# Designing a minibinder for a Bradyrhizobium response regulator

The target is a response regulator from an unclassified Bradyrhizobium, and the sequence used here may be just one domain of it. The site is a beta strand with its neighboring helices and loops, where hydrophobic side chains lie among lysine and arginines.

Target sequence: MTDLSSTPATRTILLAEDEVFIRMPIAKHLRECGYRVIEAVTAHEAIDVLDHADFAINAVITNLALAGDGFGIAKWVREHRPELTVLLTGTPERSVDVAAGLCRESSGRGAVDPQLLLRRIRWLLANRNRPVPGRGAQRAV

The starting minibinder, 80 residues long: MNLYDNIADKIVETLEKLDITDIESINLKIEPFGSEGTYIVNLYIETEKFTFNFLFLAERDPDDPDYAKVTLLFLQQKRR

This is the structural model for those sequences.
């Protein structure tokens, strides 16, 4: 006998995307995969949903270009609902997963040194207060 | 000069907008991607309570080869 307990663990995704041509197909696809999808078209709406939801939201998928600041959603989640996973996508025109998969083949044509980049990033992060415009002049090379 | 400096500056701007502090570890990979002058940067950051996995696309400006347009393609933020 199947009890109506919440055994199915209805997985709920908050999809924050303002472009209807992108939001609707994504939401439809996720619903067909068994997810409950709550849609929002601004960062403020998304945060309202997260702040008022009494049910489990398992992930937030948001678009960086979303009106009202997609970064703001990630920051809000860290402060108020830190257990939630946030997936932030850059732009709809560049499917990051497909592009990354297609170009996994390293061309080697413009070999770059990740250690130089990482050192620069670490240096900037370690002393954020020191940079006056012009101090960024580099001696790494 | 400055493709590296330009990419690093943009990445750091993103981290600052996200208010990510107290970084315990930071690692990255950067690889050529698609057309010449385009790169994928995978950046991995751990703080005491969170992990951050970034994917950036860096595209050399066709009008200025010392500049890259850096676009955040993906971020996964999770509690450790």
């Amino acid at each position: 006998m199947t009890d109506l307990s919440s055994t199915p663990a209805t997985r709920t995704i908050l999809l924050a995307e303002d472009e209807v041509f992108i939001r609707m197909p994504i939401a439809k696809h996720l619903r067909e995969c068994g997810y409950r999808v709550i849609e929002a078209v601004t960062a403020h709406e998304a945060i309202d949903v997260l702040d008022h939801a009494d049910f489990a939201i398992n992930a937030v998928i948001t678009n960086l270009a979303l009106a009202g600041d997609g970064f703001g959603i990630a920051k809000w989640v860290r402060e108020h609902r830190p257990e939630l996973t946030v997936l932030l996508t850059g732009t709809p025109e560049r499917s990051v997963d497909v592009a990354a998969g297609l170009c996994r083949e390293s061309s080697g044509r413009g070999a770059v040194d990740p250690q130089l980049l990482l050192r620069r990033i670490r240096w900037l992060l370690a002393n954020r207060n020191r940079p006056v415009p012009g101090r960024g002049a580099q001696r790494a090379v | 000069m400055n493709l590296y400096d330009n990419i690093a500056d943009k990445i750091v701007e993103t981290l600052e907008k996200l208010d990510i502090t107290d970084i315990e570890s930071i690692n990255l990979k950067i690889e050529p991607f698609g057309s010449e002058g385009t790169y994928i940067v995978n950046l991995y950051i751990e703080t005491e309570k969170f992990t951050f996995n970034f994917l950036f696309l860096a595209e050399r400006d066709p009008d200025d080869p010392d500049y890259a347009k850096v676009t955040l393609l993906f971020l996964q933020q999770k509690r450790r």

Every structure and outcome here is a computed prediction, with nothing measured in a lab. Each mutant is made from the best design so far, called the baseline, and is compared with it.

## Helix 1 and the binder's sheet

The first mutant combines N6->A and K17->E in the binder's helix 1. The starting design cannot be placed reliably on the target, so neither original residue has contacts to describe. Predicted affinity increases, and both mutations enter the baseline. In the complex that emerges, binder E17 rests against target F71 and hydrogen bonds through its backbone to target K75, while A6 has no consistent partner. Either mutation, or both, could be responsible.

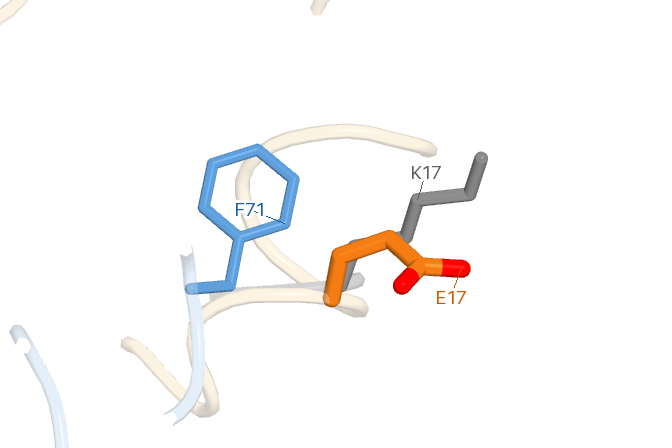
K17->E beside target F71, with the old binder overlaid on the new pose, the old side chain gray, the new one orange and the target blue. Here and below, any dashes link polar atoms that lie close in one sampled model; a bond that most other predictions lack is treated as absent in the text.

Next comes E31->W in strand 1, replacing a glutamate that makes no lasting contact with the target. The mutant ranks far worse and has no dependable binding pose. Direct contacts offer no explanation, though a large aromatic ring might disturb the binder's own sheet.

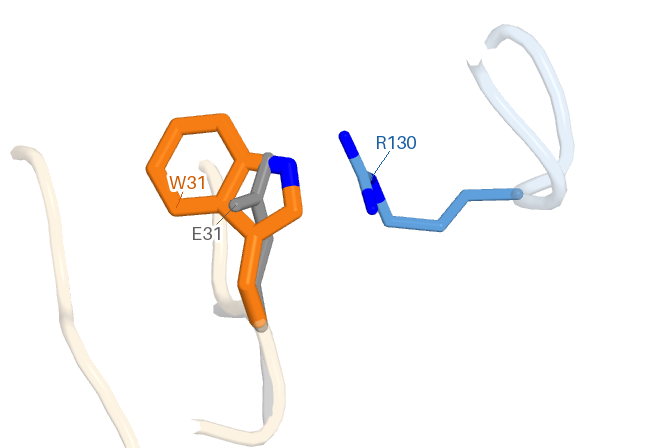
E31->W, overlaid on the earlier pose, with target R130.

F50->Y adds a hydroxyl to a strand 3 ring that lies against target R78 and P82. The modelled interaction gets much weaker, and the binder's placement becomes uncertain. Proline and the hydrocarbon stem of arginine suit a nonpolar ring, so the hydroxyl may lack room or a hydrogen bond partner.

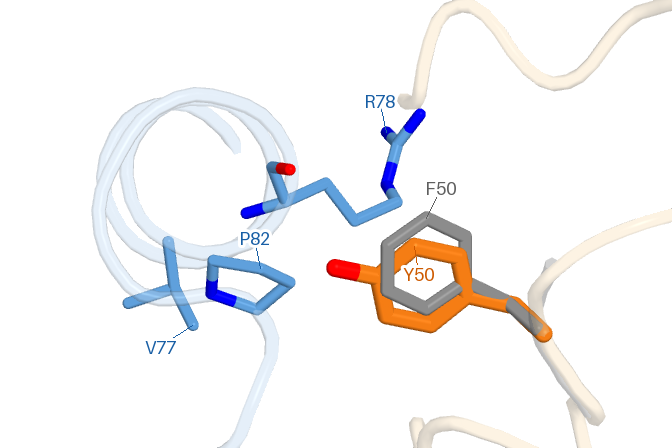
F50->Y on the earlier pose, near target V77, R78 and P82.

Back in helix 1, E17->V replaces the glutamate that meets target F71 and K75. This mutation is computed to be unfavorable. Valine keeps the F71 contact and the backbone bond to K75, while the binder shifts and its L72 reaches target L64. Nothing in these contacts clearly accounts for the decline.

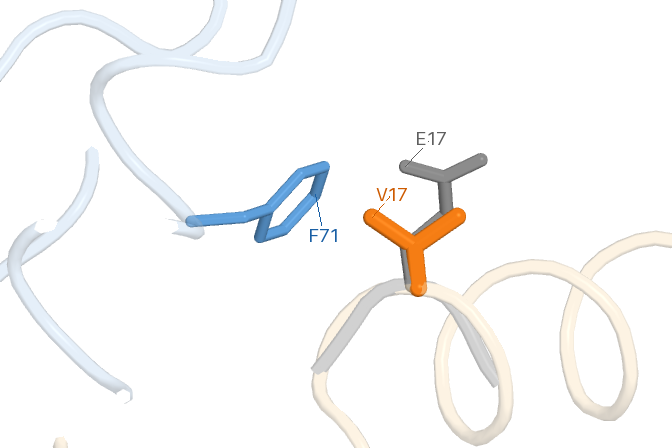
E17->V next to target F71, with the old binder overlaid on the new pose.

F50->E puts an acid in place of the ring beside target R78 and P82. Predicted affinity decreases sharply, and no reliable complex forms in the model. Glutamate could in principle pair with arginine, but this result and the tyrosine one both suggest that the spot favors a nonpolar surface.

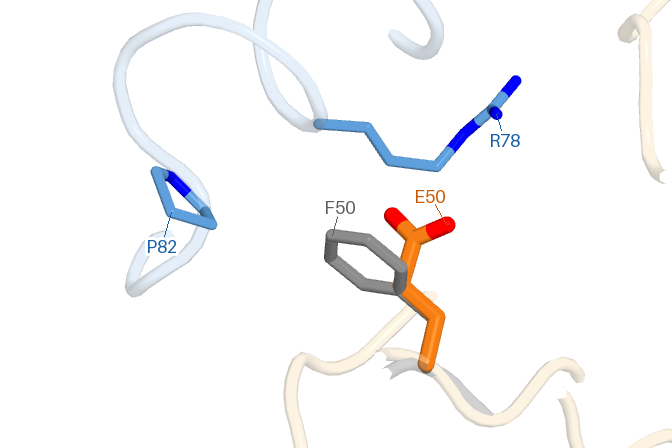
F50->E on the earlier pose, with target R78 and P82.

## The paired strands and their surroundings

The binder's strand 4 runs alongside the target's strand. L75->W changes a leucine there that touches target L88 and shares a backbone hydrogen bond with it. The mutant ranks far worse, with no settled position on the target. Tryptophan is probably too bulky to fit comfortably where the backbones must stay close.

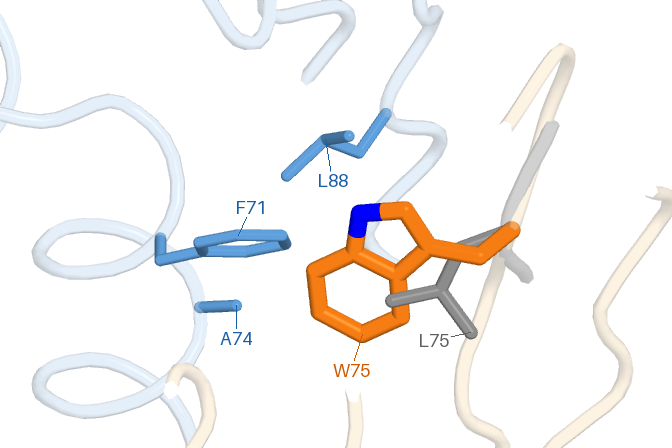
L75->W on the earlier pose, among target F71, A74 and L88.

L18->E and R79->V arrive together. Binder L18, in helix 1, leans on target F71 and bonds through its backbone to target R78, while binder R79, in strand 4, lies against target P82 and E83. The pair is computed to be strongly unfavorable, leaving no trustworthy pose. Pressing a charge against F71 is a plausible cost, but its effect cannot be separated from losing the arginine.

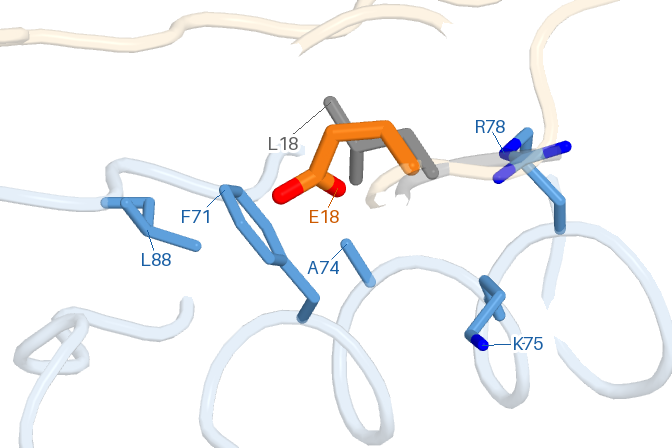
L18->E on the earlier pose, with target F71, A74, K75, R78 and L88.

Q76->E turns a strand 4 amide, in contact with target T85 and L87, into an acid of similar size. Predicted affinity increases greatly, and this mutant becomes the baseline. E76 keeps the L87 contact as the binder shifts. Binder L55 and F74 now reach target R94, and binder L72 meets target L64, while binder K78 leaves target T85. Negative charge may suit this basic site, but E76 forms no salt bridge to it, so the benefit may come from the new seating.

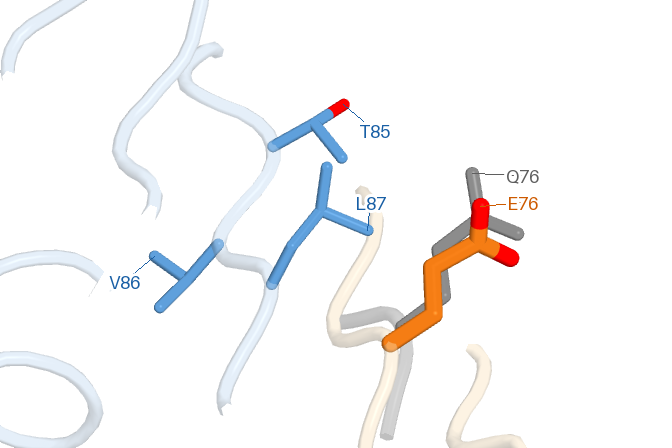
Q76->E alongside target T85, V86 and L87.

## Helix 1 and the loop after it

L18->I moves the branch point of the binder side chain resting on target F71. The modelled interaction gets far weaker. Isoleucine retains that contact and the backbone bond to target R78, but the binder moves. Its E17 loses the backbone bond to target K75, its D19 stops nestling against K75 and gains a backbone bond to R78, and its L55 leaves target R94. Leucine's shape seems to matter as well as its hydrophobicity.

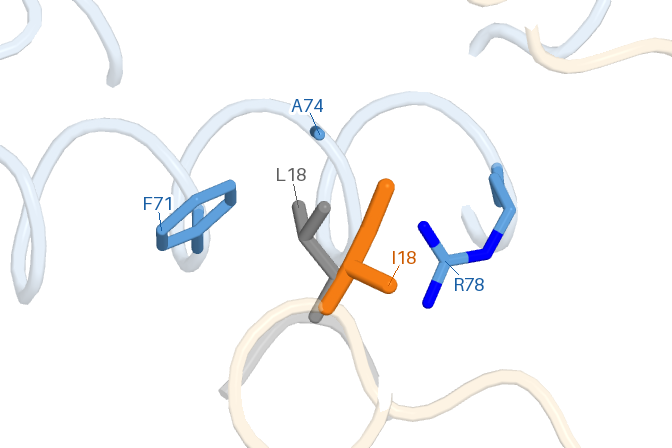
L18->I near target F71, A74 and R78, with the old binder overlaid on the new pose.

V12->K places a lysine in helix 1, where valine has no regular contact with the target. The mutant ranks better, so K12 is carried forward. The lysine has no steady partner on the target either, which leaves the gain unexplained by contacts. Lysine favors helices more than valine does and may stabilize the binder itself.

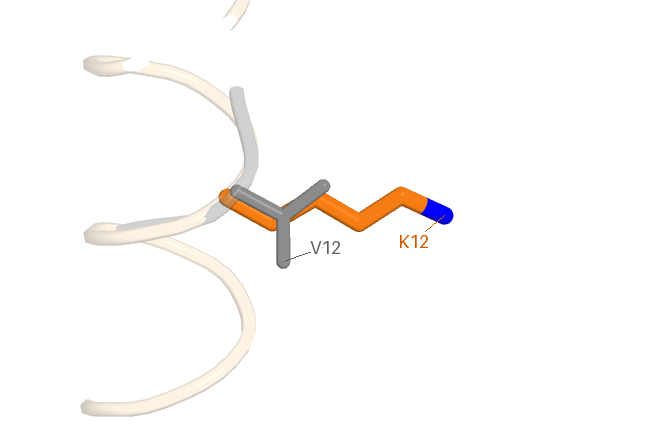
V12->K, with no target residue close enough to be drawn.

The next mutant pairs D19->Y with L75->Y. Binder D19 sits in a loop and forms a salt bridge with target K75, and binder L75 pairs with target L88. Predicted affinity decreases. Y19 still touches K75 but cannot make the salt bridge, Y75 keeps the leucine's contacts, and binder Q77 adds packing against target V86. The lost charge, the extra bulk in the strand, or both could be the cause.

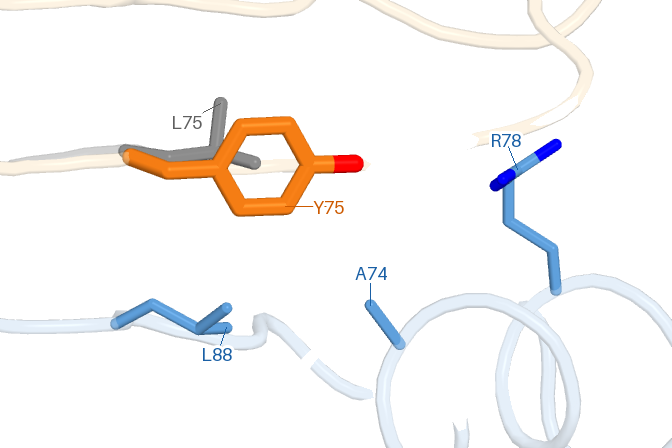
L75->Y with target A74, R78 and L88.

## Strand 4 and the target's flanking helices

L72->W and L75->W enlarge two binder leucines, the first touching target L64 and F71, the second target L88. Together they are computed to be highly unfavorable. Both tryptophans keep the old partners, with W72 also reaching target L88 and W75 reaching target F71 and A74. Binder E76 picks up target T85, but binder D19 loses its hold on target K75. More contact need not mean a better fit, and the large rings may crowd the interface.

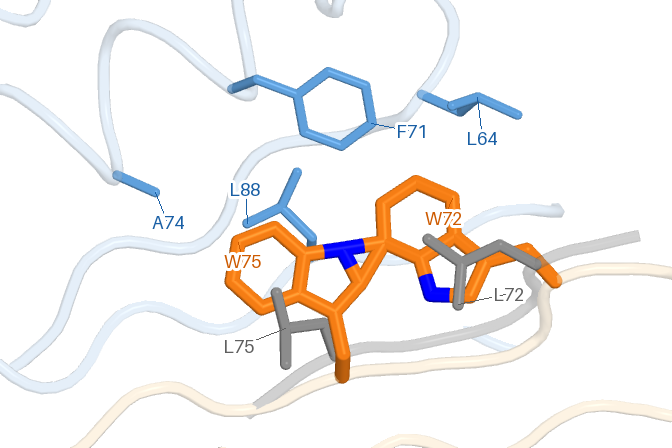
L72->W and L75->W among target L64, F71, A74 and L88.

Q77->A trims a binder glutamine that fits against target A74 and R78, hydrogen bonds to R78 and the backbone of A74, and pairs its own backbone with that of target V86. Predicted affinity decreases steeply, and the binder can no longer be placed with confidence. Alanine has neither the reach nor the amide, so it likely breaks a link between the binder's strand and the target's helix.

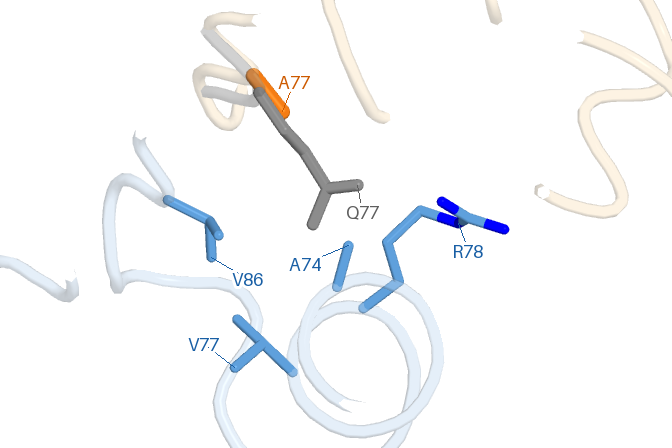
Q77->A on the earlier pose, with target A74, V77, R78 and V86.

F74->L and L75->M alter neighbors in strand 4, where the phenylalanine contacts target L87, R94 and V98 and the leucine contacts target L88. The ranking is essentially unchanged, and the baseline stays. L74 touches target T89 and R94, and M75 preserves the pairing with L88. Binder D19 trades its salt bridge to target K75 for a backbone bond to target R78. Moderately sized hydrophobic residues appear acceptable here, at least in this combination.

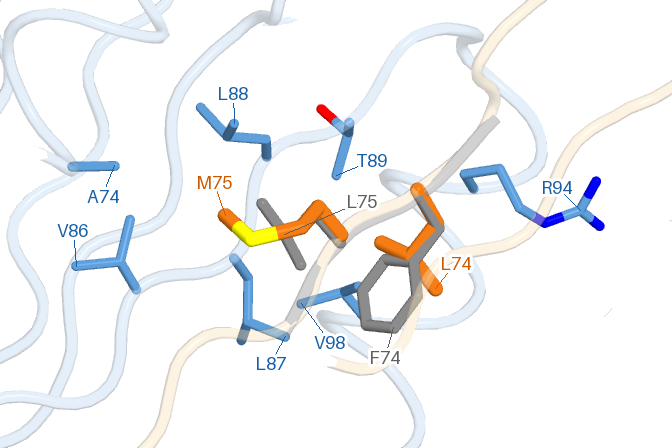
F74->L and L75->M with target A74, V86 through T89, R94 and V98.

Another mutant combines E17->N, at the helix position beside target F71 and K75, with L75->M, opposite target L88. The modelled interaction is about as strong as before, and neither mutation is kept. Both new residues reproduce the old contacts. Flexible methionine can probably fill the space that leucine occupies, and the bond from position 17 uses the backbone, which asparagine also supplies.

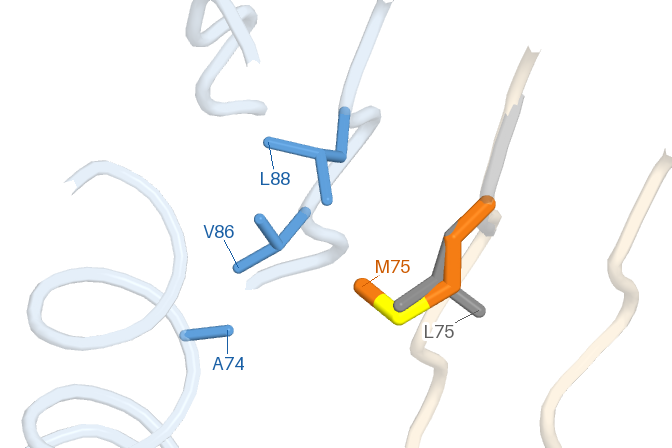
L75->M beside target A74, V86 and L88.

E17->I gives a hydrophobic side chain to the same binder position next to target F71 and K75. Predicted affinity holds roughly level, so E17 remains. Isoleucine keeps the glutamate's contacts, and binder D19 again exchanges its salt bridge for a backbone bond to target R78. Neither that bridge nor a charge at position 17 looks essential. Why valine fares worse is unclear, although that comparison uses an earlier baseline.

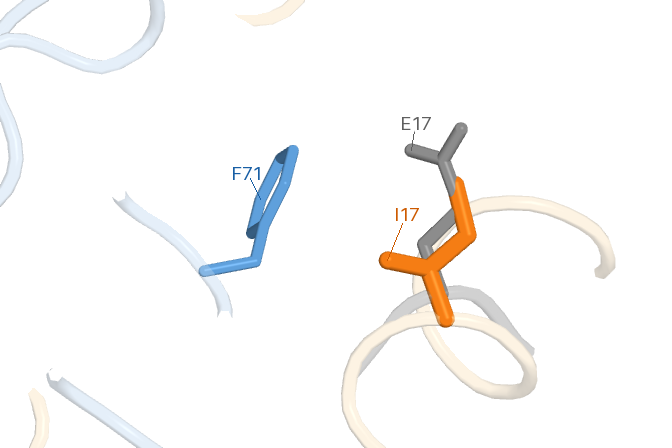
E17->I against target F71.

L73->W changes a strand 4 residue whose link to the target is a backbone hydrogen bond with G90. The mutation is computed to be about neutral and is not adopted. Tryptophan keeps the bond and also lies against target T91 and R94. There seems to be room for a large ring here, but little to gain from it.

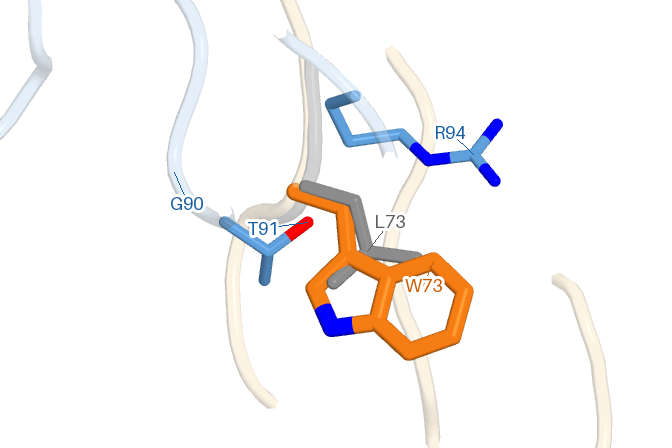
L73->W with target G90, T91 and R94.

## The interface as a whole

The best design carries N6->A, V12->K, K17->E and Q76->E. It ranks far better than the start, and its interface is predicted with confidence.

Final sequence: MNLYDAIADKIKETLEELDITDIESINLKIEPFGSEGTYIVNLYIETEKFTFNFLFLAERDPDDPDYAKVTLLFLEQKRR

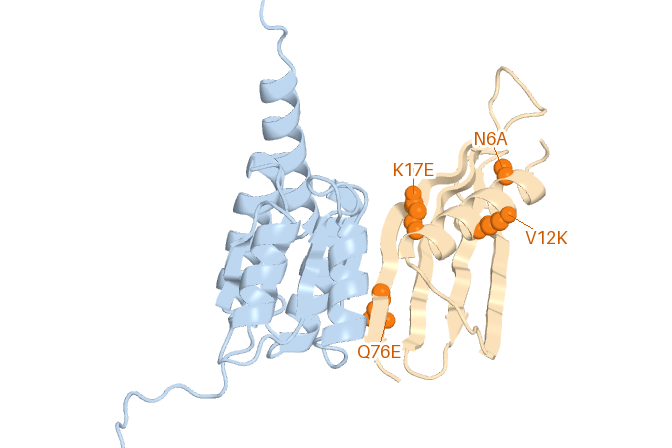
The final complex, with the target pale blue, the binder pale orange and the side chains that differ from the start as orange spheres.

The predictions favor a binder that pairs with the target's strand, joining the backbones of binder L73, L75 and Q77 to target G90, L88 and V86. Along that binder strand, they favor glutamate over glutamine at 76, and a glutamine at 77 that can hydrogen bond to target A74 and R78. Position 75 suits a medium-sized hydrophobic residue such as leucine or methionine. Binder L72 and F74 extend the nonpolar contact toward target L64 and V98, and position 73 accepts leucine or tryptophan.

Beside the strand, the preferred binder residues are leucine at 18, against target F71, and phenylalanine at 50, against target R78 and P82. Position 17 is more tolerant, and lysine is favored over valine at 12 despite making no steady contact.

The changes to avoid, by these predictions, are tyrosine or glutamate at 50, isoleucine and possibly an acid at 18, large aromatics at 75, and cutting back the glutamine at 77. This site appears to reward side chains that fit closely and let the strands pair, with no predicted gain from bulk alone.